# Side-chain swaps in a minibinder against bacterial single-stranded DNA-binding protein

The target was a bacterial single-stranded DNA-binding protein, which coats exposed DNA strands during replication and repair.

Target sequence: MRSINKVILIGNVGKAPVVRRTQDGRAVANFSVATSETFADRQQQQQERTEWHNIVAFGKLGDICEKYVTKGKQIYLEGRLQTRKWTDKEGKDRYTTEIVAQNMMLLGRRDDAGQPAAVATRSDATPSFPDTQYDSYVPPEEEDTPF

Starting 70-residue binder: SEEDEEELEDLKFFIEQAKESIAYLKDRLAYLKKNGLGSERELKDLEEIIAELERYLAYYKREKAAREAQ

In silico complex, binder last:
């Protein structure tokens, strides 16, 4: 039985991506994307929930993100969930779930600046990206594992 | 110029990304309809997403053609 790990979202970029290079020169771009939904609560009042998603893009997609992804840009994104372990400055193990980008389209109208949705402009204080563990990234799905 | 060539390559990349995503979503939509799966809202949302991506694909193709004409 195959498993499925697929994420599809449309949302707005927070801050511009932070991009670094692995030892073999591949780009690693990190940024966040906000998605919002509205709903009526039991009292028929409109409520809004915004979720922030941590995105990582490798290689060519990373290069594209560095070049074209700007604050507030609306994007369509396909990816997969990946949780990575890292150790904070106090020596504690931490876990961060990210979406590893697989496909992306830049959305928005014909606007050279990439017109942001209003929600995305409030997100300069996005969550921290723990980012030090990508230097020797190897795709885990290519090996026979007990998972 | 080198800038123009790089931008044209980026447009080609975006066109291919768009084609791949649209094909995936269309296959998903067809599967759901064939098997009587998904709510009316889910199917409509998927149709609307496909339509939006097709508009961007057309935009990228027009931009590519315009740059090739220069």
């Amino acid at each position: 039985m195959r498993s499925i790990n697929k994420v599809i979202l449309i949302g707005n970029v927070g801050k511009a991506p932070v991009v670094r290079r692995t030892q073999d020169g591949r780009a690693v771009a990190n940024f966040s994307v906000a998605t919002s939904e509205t709903f009526a609560d039991r009292q028929q009042q409109q409520q809004e929930r915004t979720e922030w998603h941590n995105i990582v893009a490798f290689g060519k997609l990373g290069d594209i993100c560095e070049k074209y992804v700007t604050k507030g840009k609306q994007i369509y994104l396909e990816g997969r969930l990946q949780t990575r372990k890292w150790t904070d400055k106090e020596g504690k193990d931490r876990y961060t779930t990210e979406i590893v980008a697989q496909n992306m389209m830049l959305l928005g109208r014909r606007d050279d600046a990439g017109q942001p949705a209003a929600v995305a402009t409030r997100s300069d204080a996005t969550p921290s990206f723990p980012d030090t563990q990508y230097d020797s990234y190897v795709p885990p799905e290519e090996e026979d594992t007990p998972f | 110029s080198e800038e123009d060539e790089e931008e044209l390559e980026d447009l080609k990349f975006f066109i291919e990304q768009a084609k791949e995503s649209i094909a995936y979503l269309k296959d998903r939509l067809a599967y759901l309809k064939k098997n009587g799966l998904g709510s009316e809202r889910e199917l409509k949302d998927l149709e609307e997403i496909i339509a939006e991506l097709e508009r961007y694909l057309a935009y990228y193709k027009r931009e590519k053609a315009a740059r090739e004409a220069q």

The site combined a helical face of the target (Lys60, Leu61, Ile64, Lys67, Tyr68) with strand residues (Ile8, Ile10, Tyr76, Glu78, Gln102 through Leu106) and the loop residues Lys6 and Leu107. The binder met it with two helices, the first making most of the contacts.

All structures and binding effects here were computed, so they are plausible guesses rather than measurements. Each variant carried swaps in the binder and was compared with the parent sequence, meaning the best design up to that point.

## S21I and Y59F

Predicted binding improved with S21I and Y59F. In the binder's first helix, Ser21 had rested on the target's Tyr76 and hydrogen-bonded to Glu78. Isoleucine gave up that bond but reached the target's Tyr76, Asn103, Met104 and Met105, suggesting that nonpolar bulk suited this patch. In the second helix, Phe59 lost the tyrosine's contact with target Arg110, and Ile49 left target Tyr76. The swaps' effects could not be separated, and both entered the parent sequence.

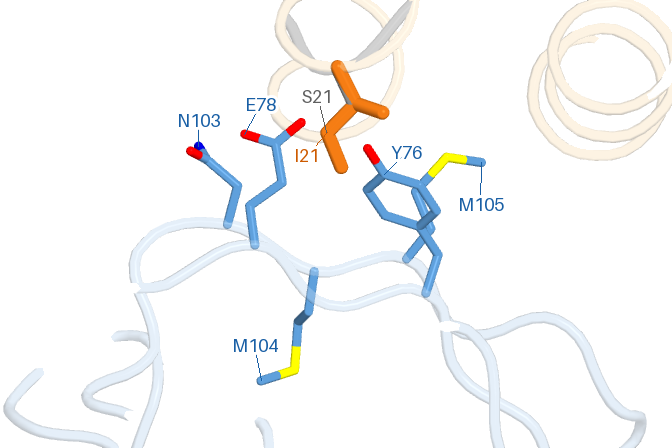
S21I beside target Tyr76, Glu78, Asn103, Met104 and Met105, with the old side chain gray, the new one orange and target residues blue. Throughout, dashed lines are the polar contacts of just the one model drawn; the description keeps to bonds found in a majority of the models.

## I21K and Y60R

The variant with I21K and Y60R scored far below the parent sequence and could not be placed reliably on the target. Lysine may have brought a charge into the largely nonpolar patch that Ile21 had covered. Arginine replaced the binder's Tyr60, a second-helix residue that had hydrogen-bonded to the backbone of target Leu106. Either change could have been responsible.

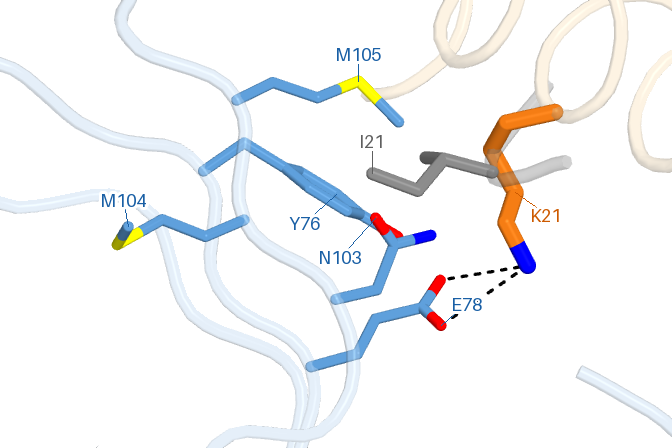
I21K with target Tyr76, Glu78 and Asn103 through Met105.

## F13Y and Q17M

F13Y with Q17M reduced predicted binding. The binder's Phe13 had lain against target Lys60, Leu61 and Ile64, whereas tyrosine missed Leu61. One turn along the helix, Met17 touched target Leu61, Asn103 and Met104, but lacked the glutamine's hydrogen bond to the Met104 backbone. The added nonpolar contact apparently did not make up for these losses.

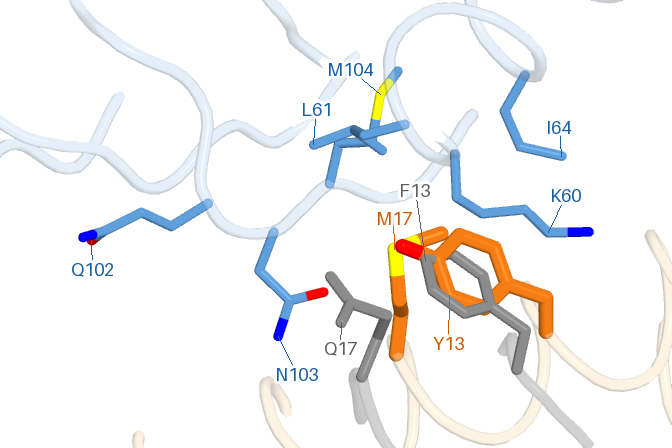
Q17M and F13Y among target Lys60, Leu61, Ile64 and Gln102 through Met104.

## F14I and I21Y

Combining F14I and I21Y was expected to give a much weaker binder, and its position on the target was uncertain. The binder's Phe14 had covered target Ile64, Tyr68 and Leu106, which a shorter, branched isoleucine might have struggled to reach. At position 21, a tyrosine ring may have been too large for the space against the target's strands.

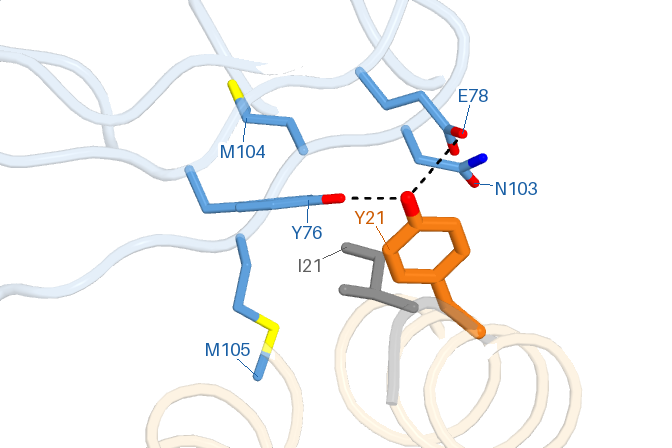
I21Y near target Tyr76, Glu78 and Asn103 through Met105.

## F13M and I21L

Predicted binding fell sharply with F13M and I21L, leaving no trustworthy arrangement of the complex. Both swaps preserved nonpolar character, so shape was the likelier issue. Methionine lacked the flat ring that had met target Leu61 and Ile64, and leucine branches farther from the backbone than the isoleucine that had fitted beside target Met105.

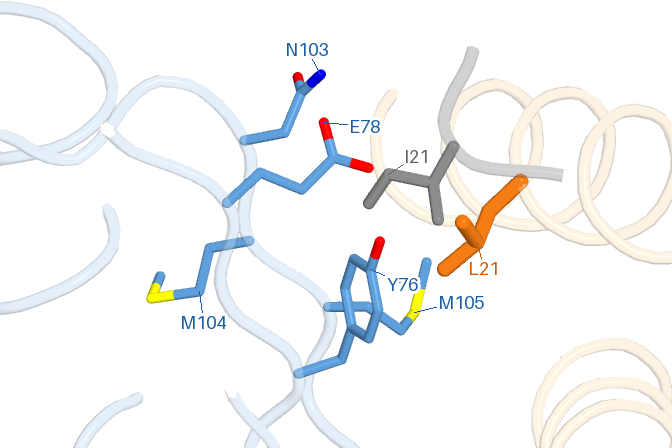
I21L against target Tyr76, Glu78 and Asn103 through Met105.

## F14M and Y56V

The F14M and Y56V variant scored above the parent sequence. The binder's Met14 kept contact with target Ile64 and Tyr68 but not Leu106. In the second helix, Tyr56 had touched target Leu107 and hydrogen-bonded to its backbone; valine dropped the bond and nestled against both Met105 and Leu107. Smaller nonpolar side chains may have let the helices settle more comfortably, although neither swap was tested alone. Both were carried forward.

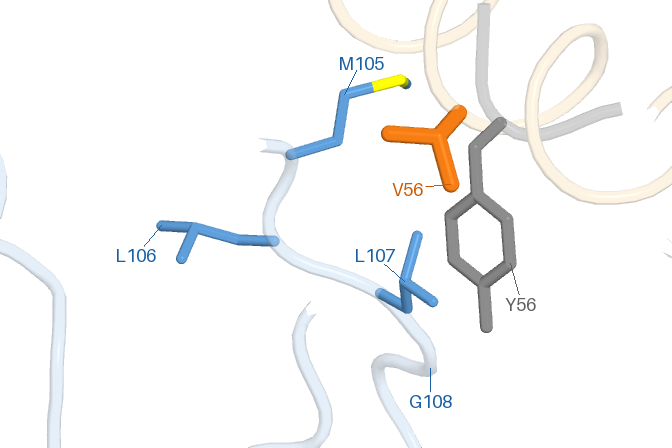
Y56V alongside target Met105, Leu106, Leu107 and Gly108.

## F13L and E20Y

F13L and E20Y together were expected to reduce affinity greatly, and no dependable binding mode emerged. Leucine removed the binder's aromatic ring from target Lys60, Leu61 and Ile64. Farther along the first helix, a bulky tyrosine replaced the glutamate that had hydrogen-bonded to target Asn103. Either the ring or the polar link, or both, may have been needed.

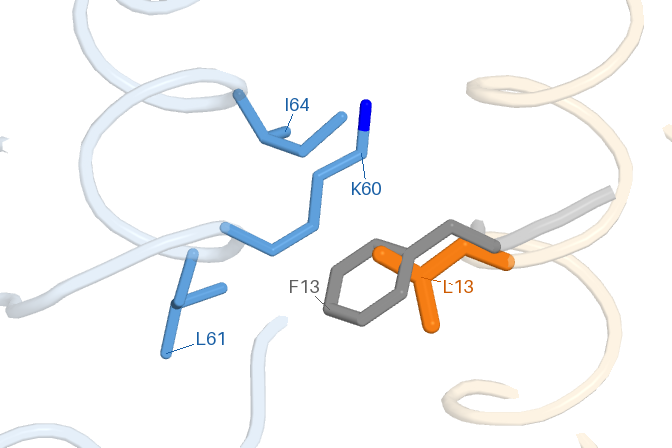
F13L facing target Lys60, Leu61 and Ile64.

## E7I and M14Y

With E7I and M14Y, the design scored far below the parent sequence and its docking became uncertain. The binder's Glu7 had only grazed target Tyr68, while Met14 had sat against Ile64 and Tyr68. Since phenylalanine had been accommodated at position 14 earlier, tyrosine's extra hydroxyl was a possible source of trouble on this nonpolar surface.

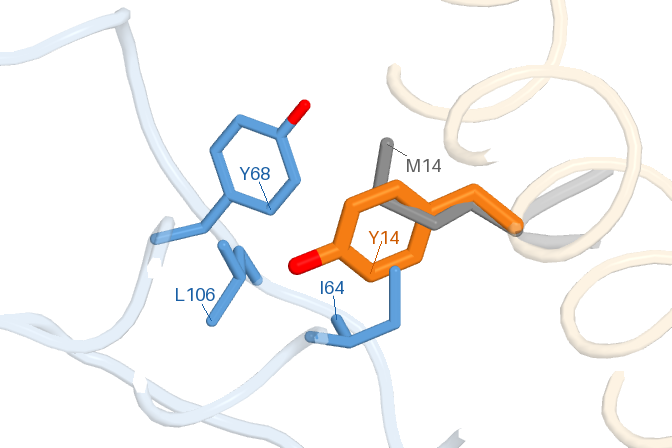
M14Y next to target Ile64, Tyr68 and Leu106.

## I21V and Y24V

A much weaker binder was predicted for I21V with Y24V. The binder's Val21 retained target Tyr76 and Met105 but no longer reached Asn103 or Met104. Position 24 exchanged the tyrosine's contact with target Ile8 for a valine against charged Glu78, and the binder's Gln17 stopped leaning on target Asn103. Shrinking both side chains probably left the strands poorly covered.

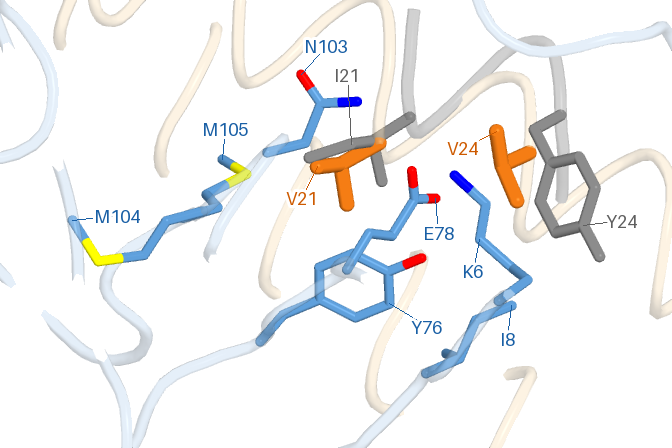
I21V and Y24V with target Lys6, Ile8, Tyr76, Glu78 and Asn103 through Met105.

## E9M and F13Y

The pairing of E9M and F13Y reduced predicted binding. Binder position 9 had no lasting contact with the target before or after, and Tyr13 met the same target residues as phenylalanine: Lys60, Leu61 and Ile64. The contacts therefore did not explain the drop. Both F13Y variants had scored below the parent sequence, however, hinting that the hydroxyl was unwelcome.

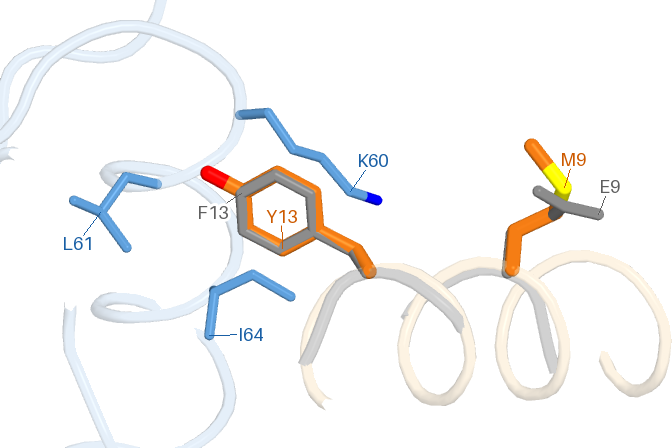
F13Y and E9M with target Lys60, Leu61 and Ile64, the old binder overlaid on the new pose.

## D10E and E52H

Predicted binding was greatly reduced by D10E with E52H, and the complex could not be modelled with confidence. The binder's Asp10 had formed salt bridges with target Lys60 and Lys67, touched Ile64 and Tyr68, and hydrogen-bonded to Tyr68. Glutamate kept the charge, but its extra carbon may have put the carboxylate out of register. Glu52 in the second helix had merely brushed target Gly108, though a cost from histidine could not be excluded.

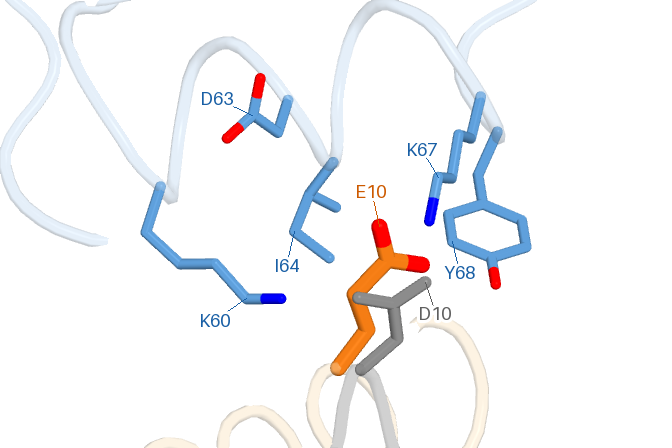
D10E with target Lys60, Asp63, Ile64, Lys67 and Tyr68, the variant overlaid on the earlier design's pose.

## D10R and F59L

The D10R and F59L variant scored far below the parent sequence, with no reliable placement. Arginine put a positive charge where the binder's aspartate had bridged target Lys60 and Lys67, plausibly turning attraction into repulsion. The binder's Phe59 had made no persistent target contact, so its swap seemed the less likely cause.

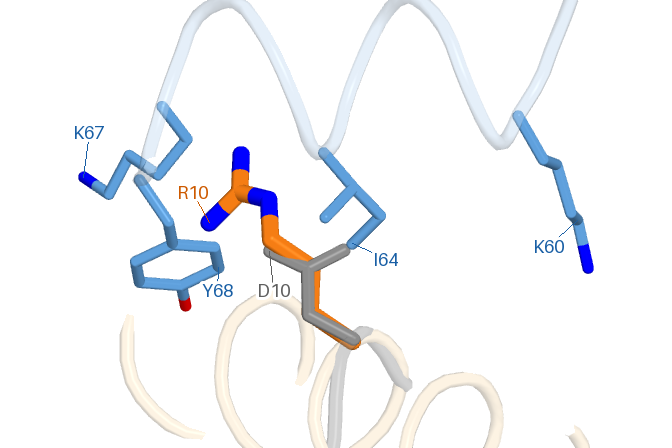
D10R near target Lys60, Ile64, Lys67 and Tyr68.

## E9W and Y60V

E9W plus Y60V was expected to lower affinity sharply. The binder's Trp9 gained only a glancing contact with target Lys60. The binder's Tyr60 had touched target Leu106 lightly in this parent sequence, and valine lost even that. Such small contact changes did not account for so large a drop.

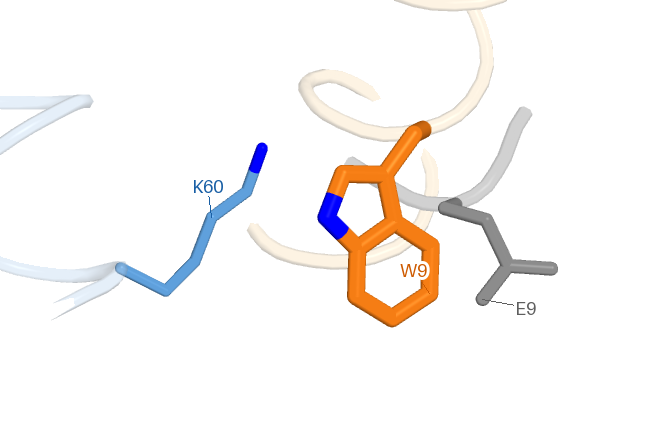
E9W beside target Lys60.

## E7I and E52M

E7I with E52M was expected to enhance affinity. The binder's Ile7 skimmed target Tyr68, as glutamate had. Met52 traded a faint contact with target Gly108 for light ones with Ile10 and Leu107, and the binder's Gln17 gained a hydrogen bond to target Asn103. Replacing charges near nonpolar target residues may have helped, though the direct contacts were slight. Both swaps joined the parent sequence. The result also pointed to M14Y as the likelier liability in the earlier E7I variant.

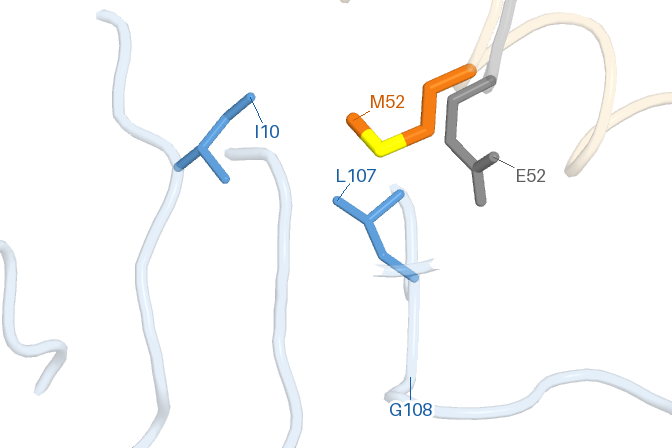
E52M with target Ile10, Leu107 and Gly108.

## D10N and Y60D

The variant carrying D10N and Y60D was expected to be a far weaker binder, and its orientation was unresolved. Asparagine resembled the binder's Asp10 in size but could not form salt bridges with target Lys60 and Lys67. At binder position 60, a short aspartate replaced the tyrosine that, in this parent sequence, hydrogen-bonded to the target's Leu106 backbone. Both losses may have contributed.

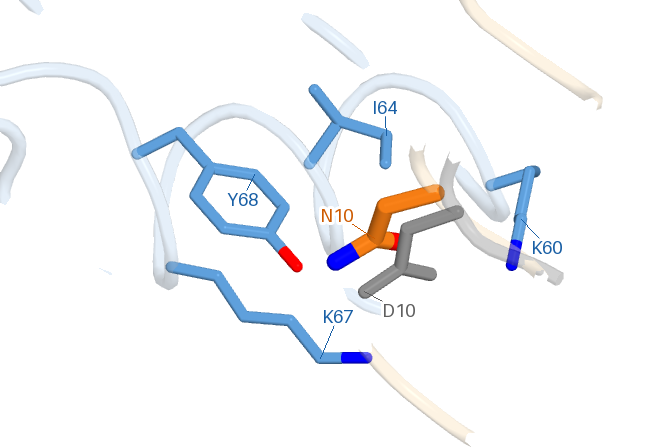
D10N with target Lys60, Ile64, Lys67 and Tyr68, the variant superimposed on the earlier design's pose.

## Q17N and R28L

Predicted binding was essentially unchanged with Q17N and R28L. The binder's shorter Asn17 kept its contact and hydrogen bond with target Asn103 but lost the bond to the Met104 backbone. Position 28 stayed clear of the target, while the binder's Met52 settled against target Leu107. The backbone bond was apparently dispensable or compensated for. The parent sequence was retained.

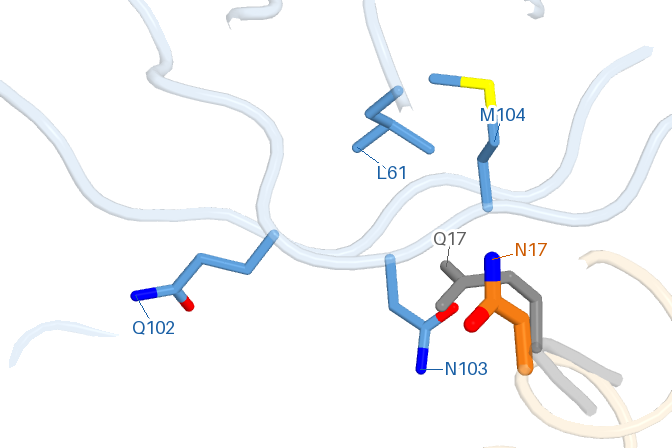
Q17N among target Leu61, Gln102, Asn103 and Met104.

## E20D and L53Y

E20D with L53Y scored far below the parent sequence and yielded no credible complex. Aspartate shortened the binder side chain that had hydrogen-bonded to target Asn103. In the second helix, Leu53 had fitted among target Tyr76, Met105 and Leu107, where a larger tyrosine with a polar tip may have been crowded.

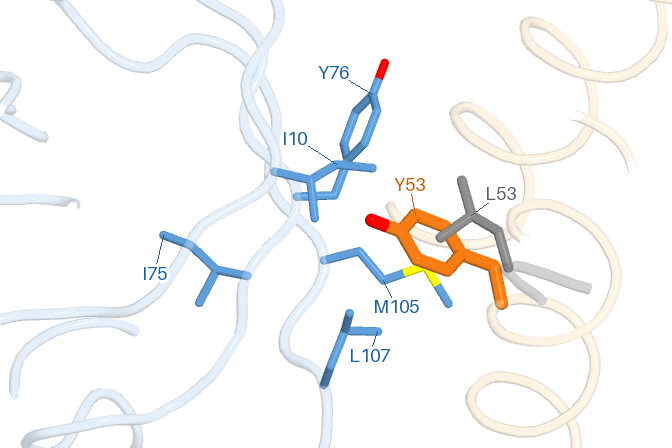
L53Y surrounded by target Ile10, Ile75, Tyr76, Met105 and Leu107.

## The final design

The best design carried E7I, F14M, S21I, E52M, Y56V and Y59F. Its predicted binding was greatly improved over the start, and its interface was modelled with confidence.

Final sequence: SEEDEEILEDLKFMIEQAKEIIAYLKDRLAYLKKNGLGSERELKDLEEIIAMLERVLAFYKREKAAREAQ

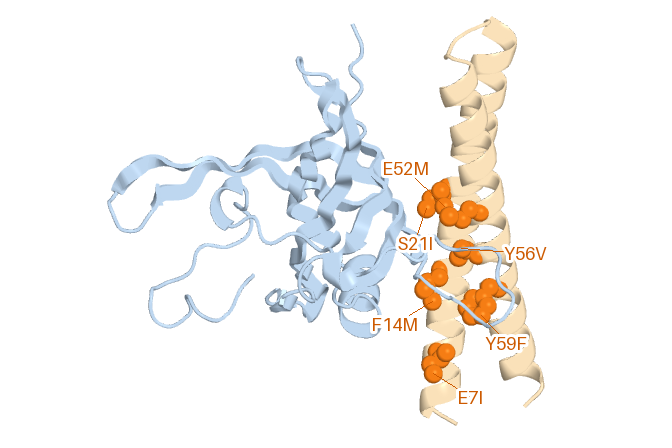
The whole final complex, with the target pale blue, the binder pale orange and side chains that differ from the start as orange spheres.

## What the target wanted from a binder

Because the swaps came in pairs, preferences at single positions remained inferences. Against the target's helical face, the predictions favored acidic binder residues: Glu6 paired with target Lys67, and a short Asp10 bridging Lys60 and Lys67 while hydrogen-bonding to Tyr68. Beside them, they favored phenylalanine at position 13 and methionine at 14, both against target Ile64.

Over the strands, they favored closely fitting nonpolar side chains. The binder's Ala18, Ile21, Leu53 and Val56 gathered around target Met105, with Tyr24, Leu25 and Ile49 extending the cover to target Ile8, Tyr76 and Ile10. Polar links came from an amide at binder position 17 and Glu20, both bonded to target Asn103, and from Tyr60, bonded to the target's Leu106 backbone. Nonpolar residues at the marginal binder positions 7 and 52 were favored as a pair.

The predictions argued against lengthening, neutralizing or reversing the charge of the binder's Asp10, placing tyrosine at 13, 14 or 53, and replacing Phe13, Glu20, Ile21 or Tyr60. Even variants with leucine or valine in place of Ile21 scored far lower, suggesting that this site needed the right shape as well as nonpolar character.